# Mutating a minibinder against an AsnC family transcriptional regulator from Ignicoccus

Target sequence, possibly a single domain of the regulator: MRGHKDLDELDYKILSLLMENARKGVREIARELNVSPATVHNRLKKMLSKGIIKGFVPLMDFSVLGYQVTAIIMLSVEGSKLKELEEELKNIKNVIAIYDITGDYDVLLIAKFKDVKALDFFVKDLLERKEIKKSVTHIAFNVVKEDFRVPL

Starting binder and initial baseline: MFTISFAPKDKDLALEFLDWAANLAKEYNIKQVIFDDSGLDESSKKEAKKLFEKKKKEVEEAGKKGDLTLSRSLEYERKED

Folding the sequences together gives this model.
């Protein structure tokens, strides 16, 4: 499959440099790619406005910040209520990913907690939701890789 | 129905999360709790297995309807047929 129709070779080169080091300034990128700083600026502005770049955040080791509990949760949800539940879950900051999946479950989510008390509040909220027909909660204490970068 | 699964990397996590899962199972309709002790050293496995059996008995005694019991994934995965 080809990339985004509005992205050309230069856009991909800019994205590749930012995926290596997002702290690279516009002038540094322009120098490395032999284009004007204005060109890089306009391409970044375009990619931000179109949502191709959603923003800039540091990649962090959440376990160092005290987030030692990862919950991987699959939910089987009453079909008429699935979209409403997903909208509610996506506003919970501890939930870092939600996926529609196939098979015996409809939703997979990944949530991060500092301790068992925070996990308990979240799990009890799920247990009390009548639209959830069944669920499996897997608790991971060791995160081997968690990297939201892909090859370009 | 709800299933909870965890594989603690040390004894303190094993004891803490076994206690948590058991208390949850006494209060809510939990179908299964799967404890995987493969990340623990042998002395920690022995201590965690003792607590697991104690908590399993407590949940069974509290669960008057017989809907849920704690289960060990280790026994389930390593059973020879």
């Amino acid at each position: 499959m080809r990339g985004h129709k509005d992205l050309d070779e230069l856009d991909y080169k800019i994205l590749s440099l930012l995926m290596e080091n997002a702290r690279k300034g516009v002038r540094e990128i322009a120098r490395e790619l032999n284009v004007s700083p204005a060109t890089v600026h306009n391409r970044l502005k375009k990619m931000l406005s179109k949502g191709i770049i959603k923003g800039f955040v540091p990649l962090m080791d959440f376990s160092v910040l005290g987030y030692q509990v990862t919950a991987i949760i699959m939910l089987s949800v009453e079909g008429s209520k699935l979209k409403e539940l997903e909208e509610e879950l996506k506003n919970i900051k501890n939930v870092i990913a939600i996926y529609d999946i196939t098979g015996d479950y409809d939703v997979l989510l990944i949530a991060k907690f500092k301790d068992v008390k925070a996990l308990d509040f979240f799990v009890k909220d799920l247990l009390e939701r009548k639209e959830i027909k069944k669920s499996v909660t897997h608790i991971a204490f060791n995160v081997v890789k968690e990297d939201f970068r892909v090859p370009l | 129905m709800f299933t909870i699964s965890f594989a603690p990397k040390d004894k303190d996590l094993a004891l803490e999360f076994l206690d948590w899962a058991a208390n949850l199972a006494k209060e809510y309709n939990i179908k299964q709790v799967i404890f995987d002790d493969s990340g623990l050293d042998e002395s920690s496995k022995k201590e965690a297995k003792k607590l697991f059996e104690k908590k399993k008995k407590e949940v069974e005694e509290a669960g008057k309807k017989g809907d849920l019991t704690l289960s060990r994934s280790l026994e389930y995965e390593r059973k020879e047929d």

All structures and binding effects described here were predicted by computer, not measured.

## F2->R and F17->I

F2, on the binder's first strand, lay against target L126, L127, I132 and S135. F17, on its first helix, touched target V69, V116, L119, I139 and F141. The predicted effect of replacing both was unfavorable.

R2 retained only target L127, adding a hydrogen bond to its backbone, while I17 lost V69 and L119. Reduced hydrophobic contact probably hurt, though neither mutation could be blamed individually.

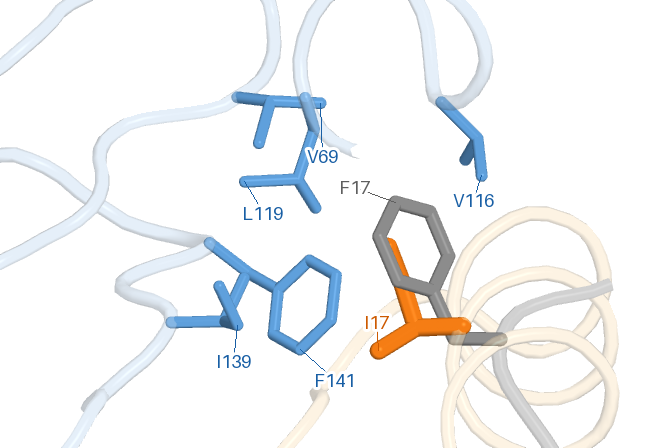
F17->I beside target V69, V116, L119, I139 and F141, with the old side chain gray, the new one orange and target residues blue. Each close-up shows one of several predicted models, with close polar atoms joined by dashes; some don't hold up in repeat predictions, and the text doesn't count them.

## K9->L and E16->R

Binder loop residue K9 touched target F141 and hydrogen-bonded to its backbone, and E16, on the first helix, met target V116. The sequence containing both mutations was predicted to bind about as tightly as the baseline.

L9 traded the hydrogen bond for contact with target N142, R16 had no stable partner, and binder F17 and W20 lost target I139. The new contact may have offset these losses. Neither mutation was kept.

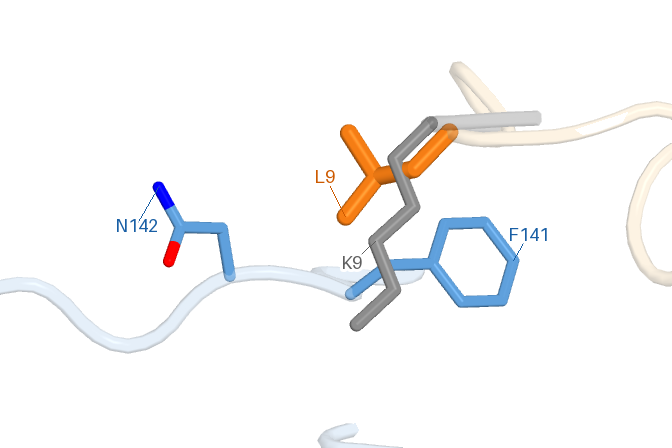
K9->L beside target F141 and N142.

## A7->I and L24->V

Binder loop residue A7 grazed target I139 and F141, while L24, on the first helix, rested against target K124 and L127. With these mutations, the target was expected to be held more weakly.

I7 stayed peripheral, and V24 only brushed target D120, K124 and L127. Valine's shorter reach and poorer fit in helices offered a plausible explanation.

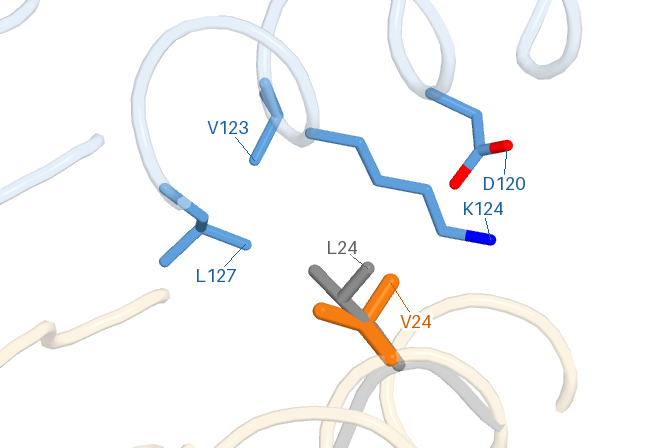
L24->V beside target D120, V123, K124 and L127.

## A7->S

Binder A7, at the fringe of target I139 and F141, gained a hydroxyl group. Relative to the baseline, this left the modelled association essentially unaltered.

S7 made the same glancing contacts, apparently finding no target partner for its hydroxyl. Alanine stayed.

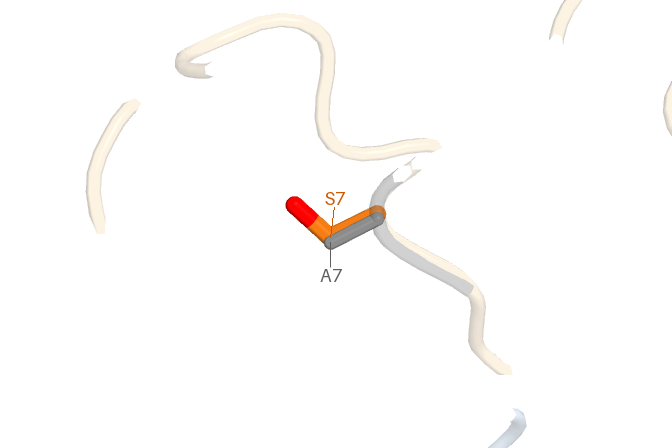
A7->S, with no target residue near enough to draw.

## L13->Q and W20->L

On the binder's first helix, L13 touched target F141. W20 spanned target V116, L119, D120, V123 and I139 and hydrogen-bonded to D120. Set against the baseline, this mutant was far inferior in predicted binding.

It could not be placed reliably on the target, leaving its contacts unknown. Leucine lacks tryptophan's broad ring and hydrogen-bond donor, and glutamine is polar, so either mutation could have contributed.

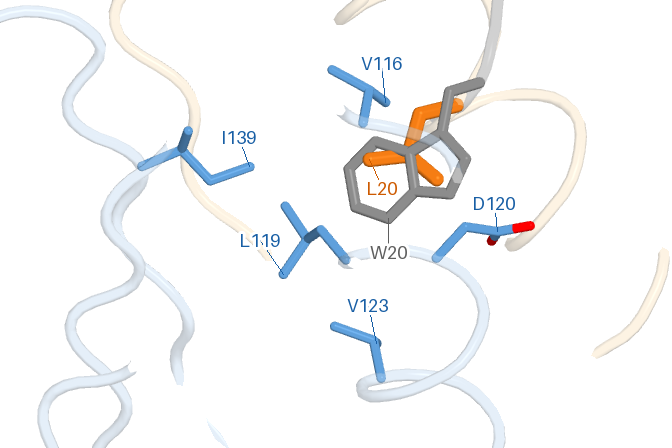
W20->L with target V116, L119, D120, V123 and I139.

## P8->K

Binder P8 sat in the loop after the first strand, against target F141. The computed effect of lysine there was strongly unfavorable.

No trustworthy binding arrangement emerged. Proline restricts the backbone, so it may have shaped this loop around F141 as well as supplying a nonpolar surface.

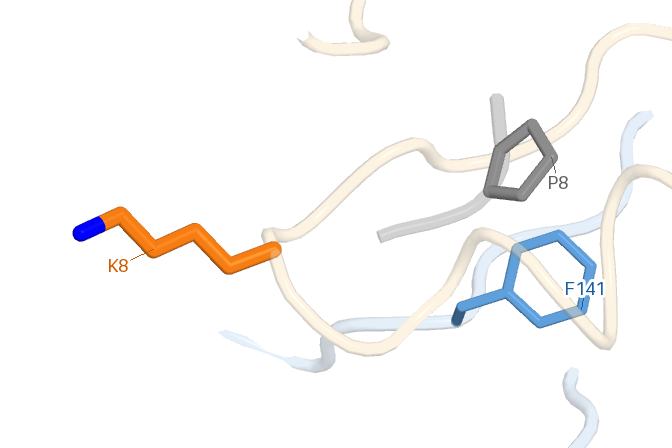
P8->K near target F141, with the mutant laid onto the baseline's pose.

## S5->L and W20->Y

Binder strand residue S5 formed backbone hydrogen bonds with target T137 and I139 and touched H138. Binder W20 covered the target helix around D120. The sequence containing both mutations was predicted to bind far more loosely.

Its position on the target was uncertain. Tyrosine may not have matched tryptophan's shape or bonding geometry, and leucine may have crowded the paired strands, but their effects could not be separated.

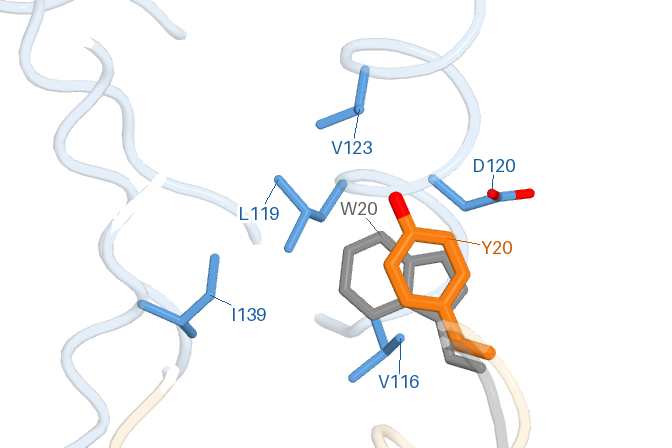
W20->Y with target V116, L119, D120, V123 and I139.

## F17->T and E27->D

Binder F17 occupied the hydrophobic patch around target L119, and E27, further along the same helix, formed a salt bridge with target K124. Adopting these mutations was expected to loosen the hold on the target.

T17 reached only target F141, D27 lost the salt bridge, and binder Y28 no longer packed against target E128. Both replacements were probably too short to do their predecessors' work.

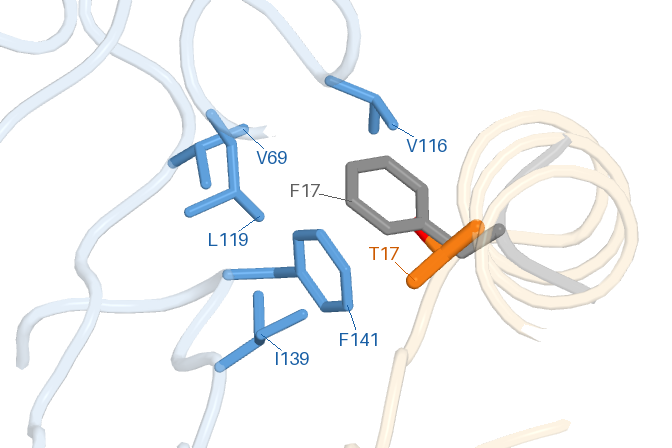
F17->T with target V69, V116, L119, I139 and F141.

## F2->L

Leucine replaced the binder ring that touched target L126, L127, I132 and S135. Relative to the baseline, this weakened the predicted association.

L2 kept L127 and S135 but lost the others, and binder Y28 again lost its packing against target E128. Hydrophobic character alone seemed insufficient at this position.

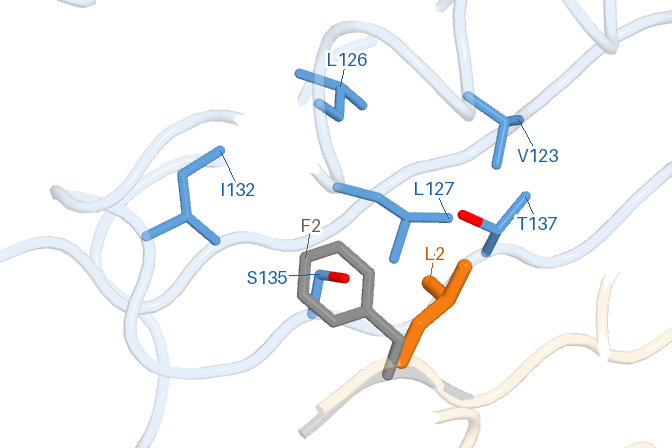
F2->L with target V123, L126, L127, I132, S135 and T137.

## L24->N

Binder L24, lying against target K124 and L127, became a polar residue of similar size. Compared with the baseline, the mutant's computed binding was far inferior.

Its contacts could not be established with confidence. An amide was probably a poor partner for L127 and the hydrocarbon stem of K124, since burying polar groups without hydrogen bonds is costly.

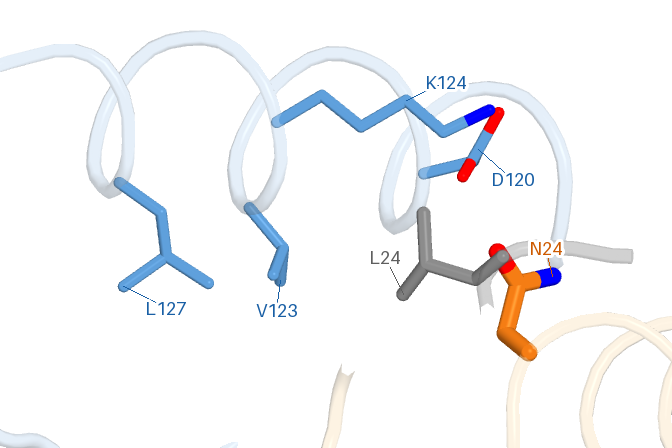
L24->N with target D120, V123, K124 and L127.

## F2->D and E16->K

Binder F2, nestled among target L126, L127, I132 and S135, became acidic, while binder E16, beside target V116, became basic. The predicted net effect was negligible.

D2 retained L127 and hydrogen-bonded to both the backbone and side chain of S135, and K16 still touched V116. The new bonds may have balanced the lost packing, including that of binder W20 with target I139, and a lost backbone bond between binder M1 and target K133. The baseline stood.

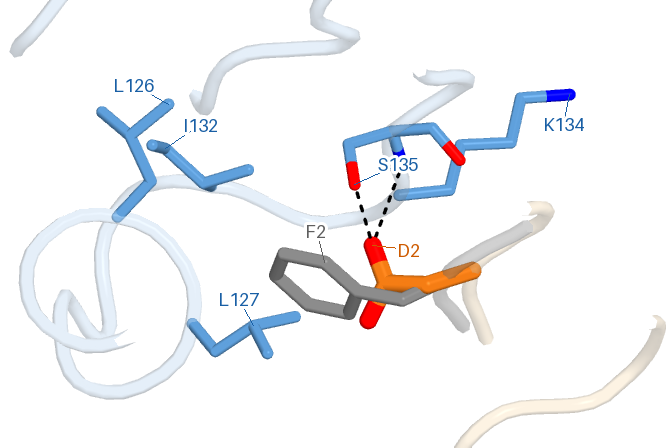
F2->D with target L126, L127, I132, K134 and S135.

## M1->E and F2->H

Binder M1 paired through its backbone with target K133 and S135, next to F2 and its contacts with target L126, L127, I132 and S135. The sequence containing both mutations was predicted to bind more tightly and became the baseline.

E1 preserved the backbone bonds. H2 touched L127 and hydrogen-bonded to S135, although binder F17 and W20 lost target I139. Histidine may have suited this partly polar site, and glutamate the nearby target lysines, but neither was tested alone.

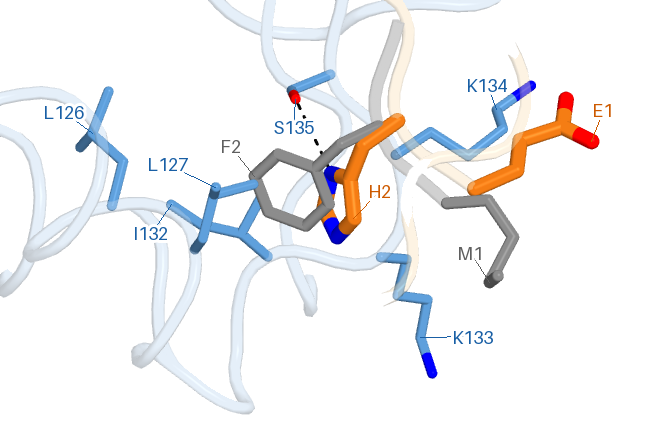
M1->E and F2->H with target L126, L127, I132, K133, K134 and S135.

## E80->K

E80, in a loop near the binder's C-terminus, had no lasting contact with the target. With its charge reversed, the target was expected to be held about equally tightly.

K80 found no partner either, which probably explained the indifference. The mutation was not carried forward.

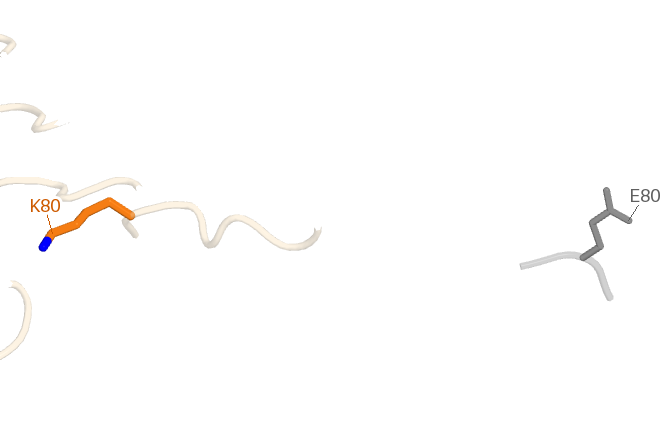
E80->K, with the old binder laid onto the new pose and no target residue near enough to draw.

## G66->T

Binder G66 lay in a loop that did not steadily touch the target. Relative to the baseline, threonine strengthened the predicted association, and it joined E1 and H2 in the new baseline.

T66 made no stable target contact either, so contacts did not explain the gain. One possibility was that replacing flexible glycine steadied the binder's fold.

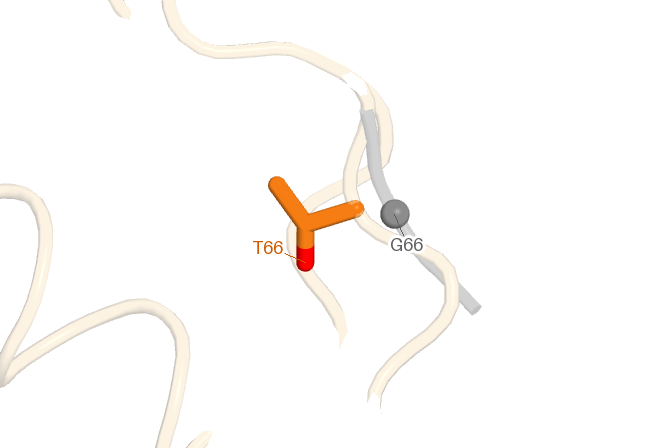
G66->T, with no target residue within drawing range.

## W20->L

In the new baseline, binder W20 touched target V116, L119, D120 and V123 and hydrogen-bonded to D120. Set against it, the leucine mutant was far inferior in modelled binding.

L20 touched only V116 and D120, without the hydrogen bond, and binder K9 lost its bond to the backbone of target F141. This single mutation isolated tryptophan's importance, probably owed to its combination of a wide surface and a ring NH donor.

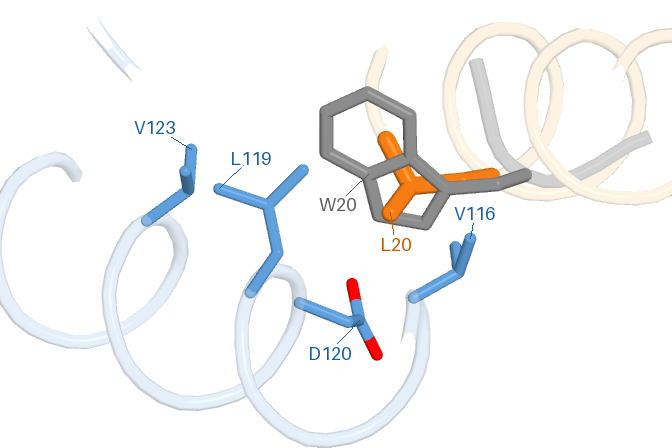
W20->L beside target V116, L119, D120 and V123.

## G39->K and L51->N

Neither G39, in a binder loop, nor L51, on its second helix, consistently met the target. The computed effect of mutating both was roughly neutral.

The replacements also stayed off the interface. Binder K9 lost its hydrogen bond to target F141, apparently at little cost. Neither mutation was retained.

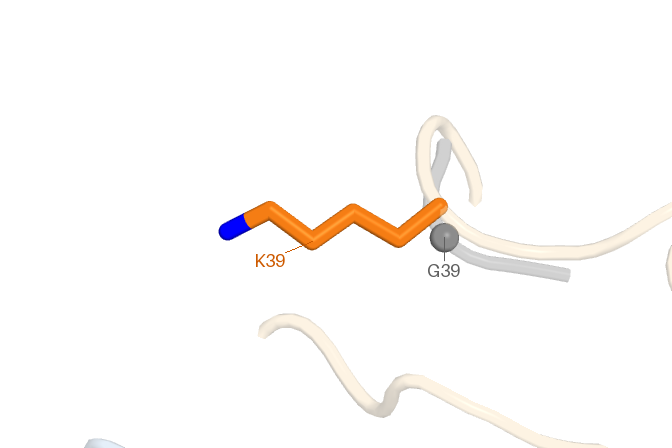
G39->K, with no target residue close enough to show.

## E1->M and E16->D

In this baseline, binder E1 touched target K134 besides pairing with K133 and S135, and binder E16 rested on target V116. With these mutations adopted, the target was expected to be held more weakly.

M1 kept the backbone bonds but lost K134, and the shorter D16 scarcely reached V116. This was consistent with a useful role for E1, although the mutation at position 16 could also have been responsible.

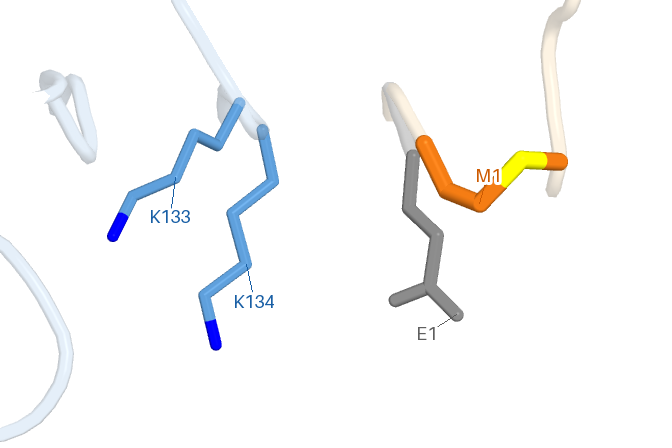
E1->M beside target K133 and K134.

## L74->G

Binder loop residue L74 had no regular partner on the target. Relative to the baseline, removing its side chain made little difference to the predicted association.

G74 likewise made no steady contact, suggesting that this side chain contributed little to the interface. Leucine remained.

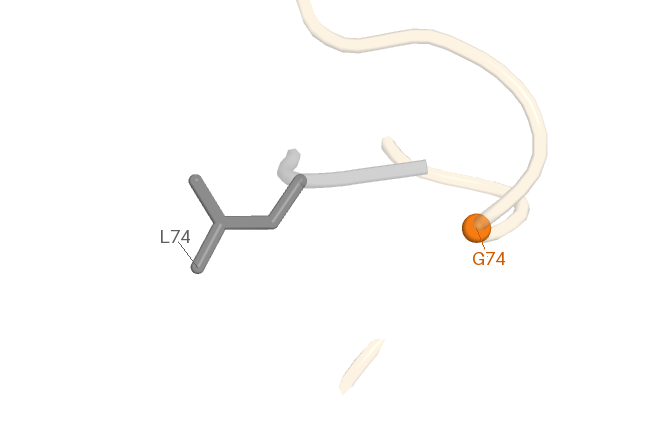
L74->G, with the old binder laid onto the new pose and no target residue close enough to show.

## L51->N and E80->K

This mutant combined changes at binder helix residue L51 and loop residue E80, both outside the interface. Its predicted binding was practically indistinguishable from the baseline's.

Neither new residue engaged the target, and the loss of the hydrogen bond from binder K9 to target F141 again seemed tolerable. The baseline was unchanged.

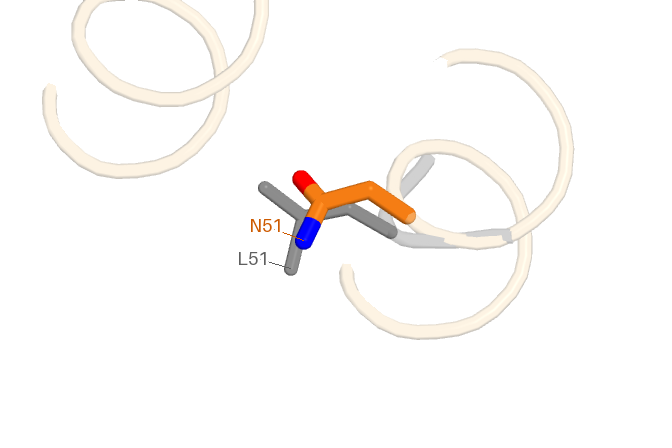
L51->N, with no target residue near enough to draw.

## The resulting design: M1->E, F2->H and G66->T

The best design carried these three mutations. Its predicted binding was far better than that of the starting binder, and its interface was modelled with confidence.

Final sequence: EHTISFAPKDKDLALEFLDWAANLAKEYNIKQVIFDDSGLDESSKKEAKKLFEKKKKEVEEAGKKTDLTLSRSLEYERKED

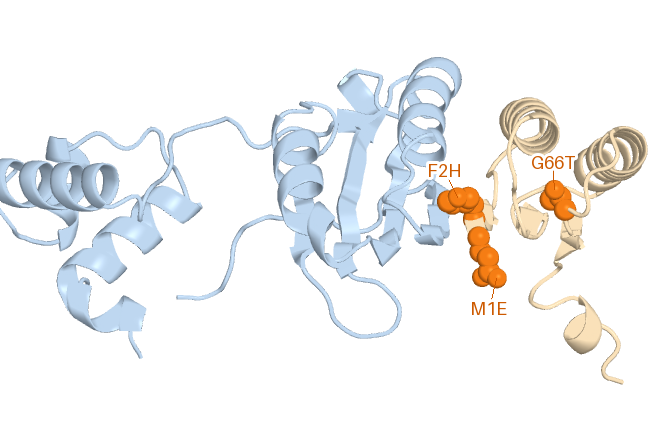
The final complex, with the target pale blue, the binder pale orange and the side chains that differ from the start as orange spheres.

## What the predictions favored

The predictions favored a binder strand whose positions 1, 3 and 5 paired through the backbone with target K133, S135, T137 and I139. Its preferred start was glutamate at 1, near target K134, together with histidine at 2, offering both a ring and a hydrogen bond to target S135. Binder F6, P8, K9 and L13 then gathered around target F141.

Along the binder helix, they favored large aromatics at 17 and 20 over target V116 and L119, with tryptophan at 20 bonding to target D120, and leucine at 24 against target K124 and L127. Binder E27 supplied a salt bridge to target K124, Y28 a hydrogen bond to target E128, and I30 further cover for target L127. Away from the interface, threonine at 66 helped for reasons that remained unclear.

The clearest things to avoid, each very costly on its own in the predictions, were lysine in place of P8, leucine in place of W20 and asparagine in place of L24. Leucine at 2 was also disfavored, as were both double mutants that shrank F17.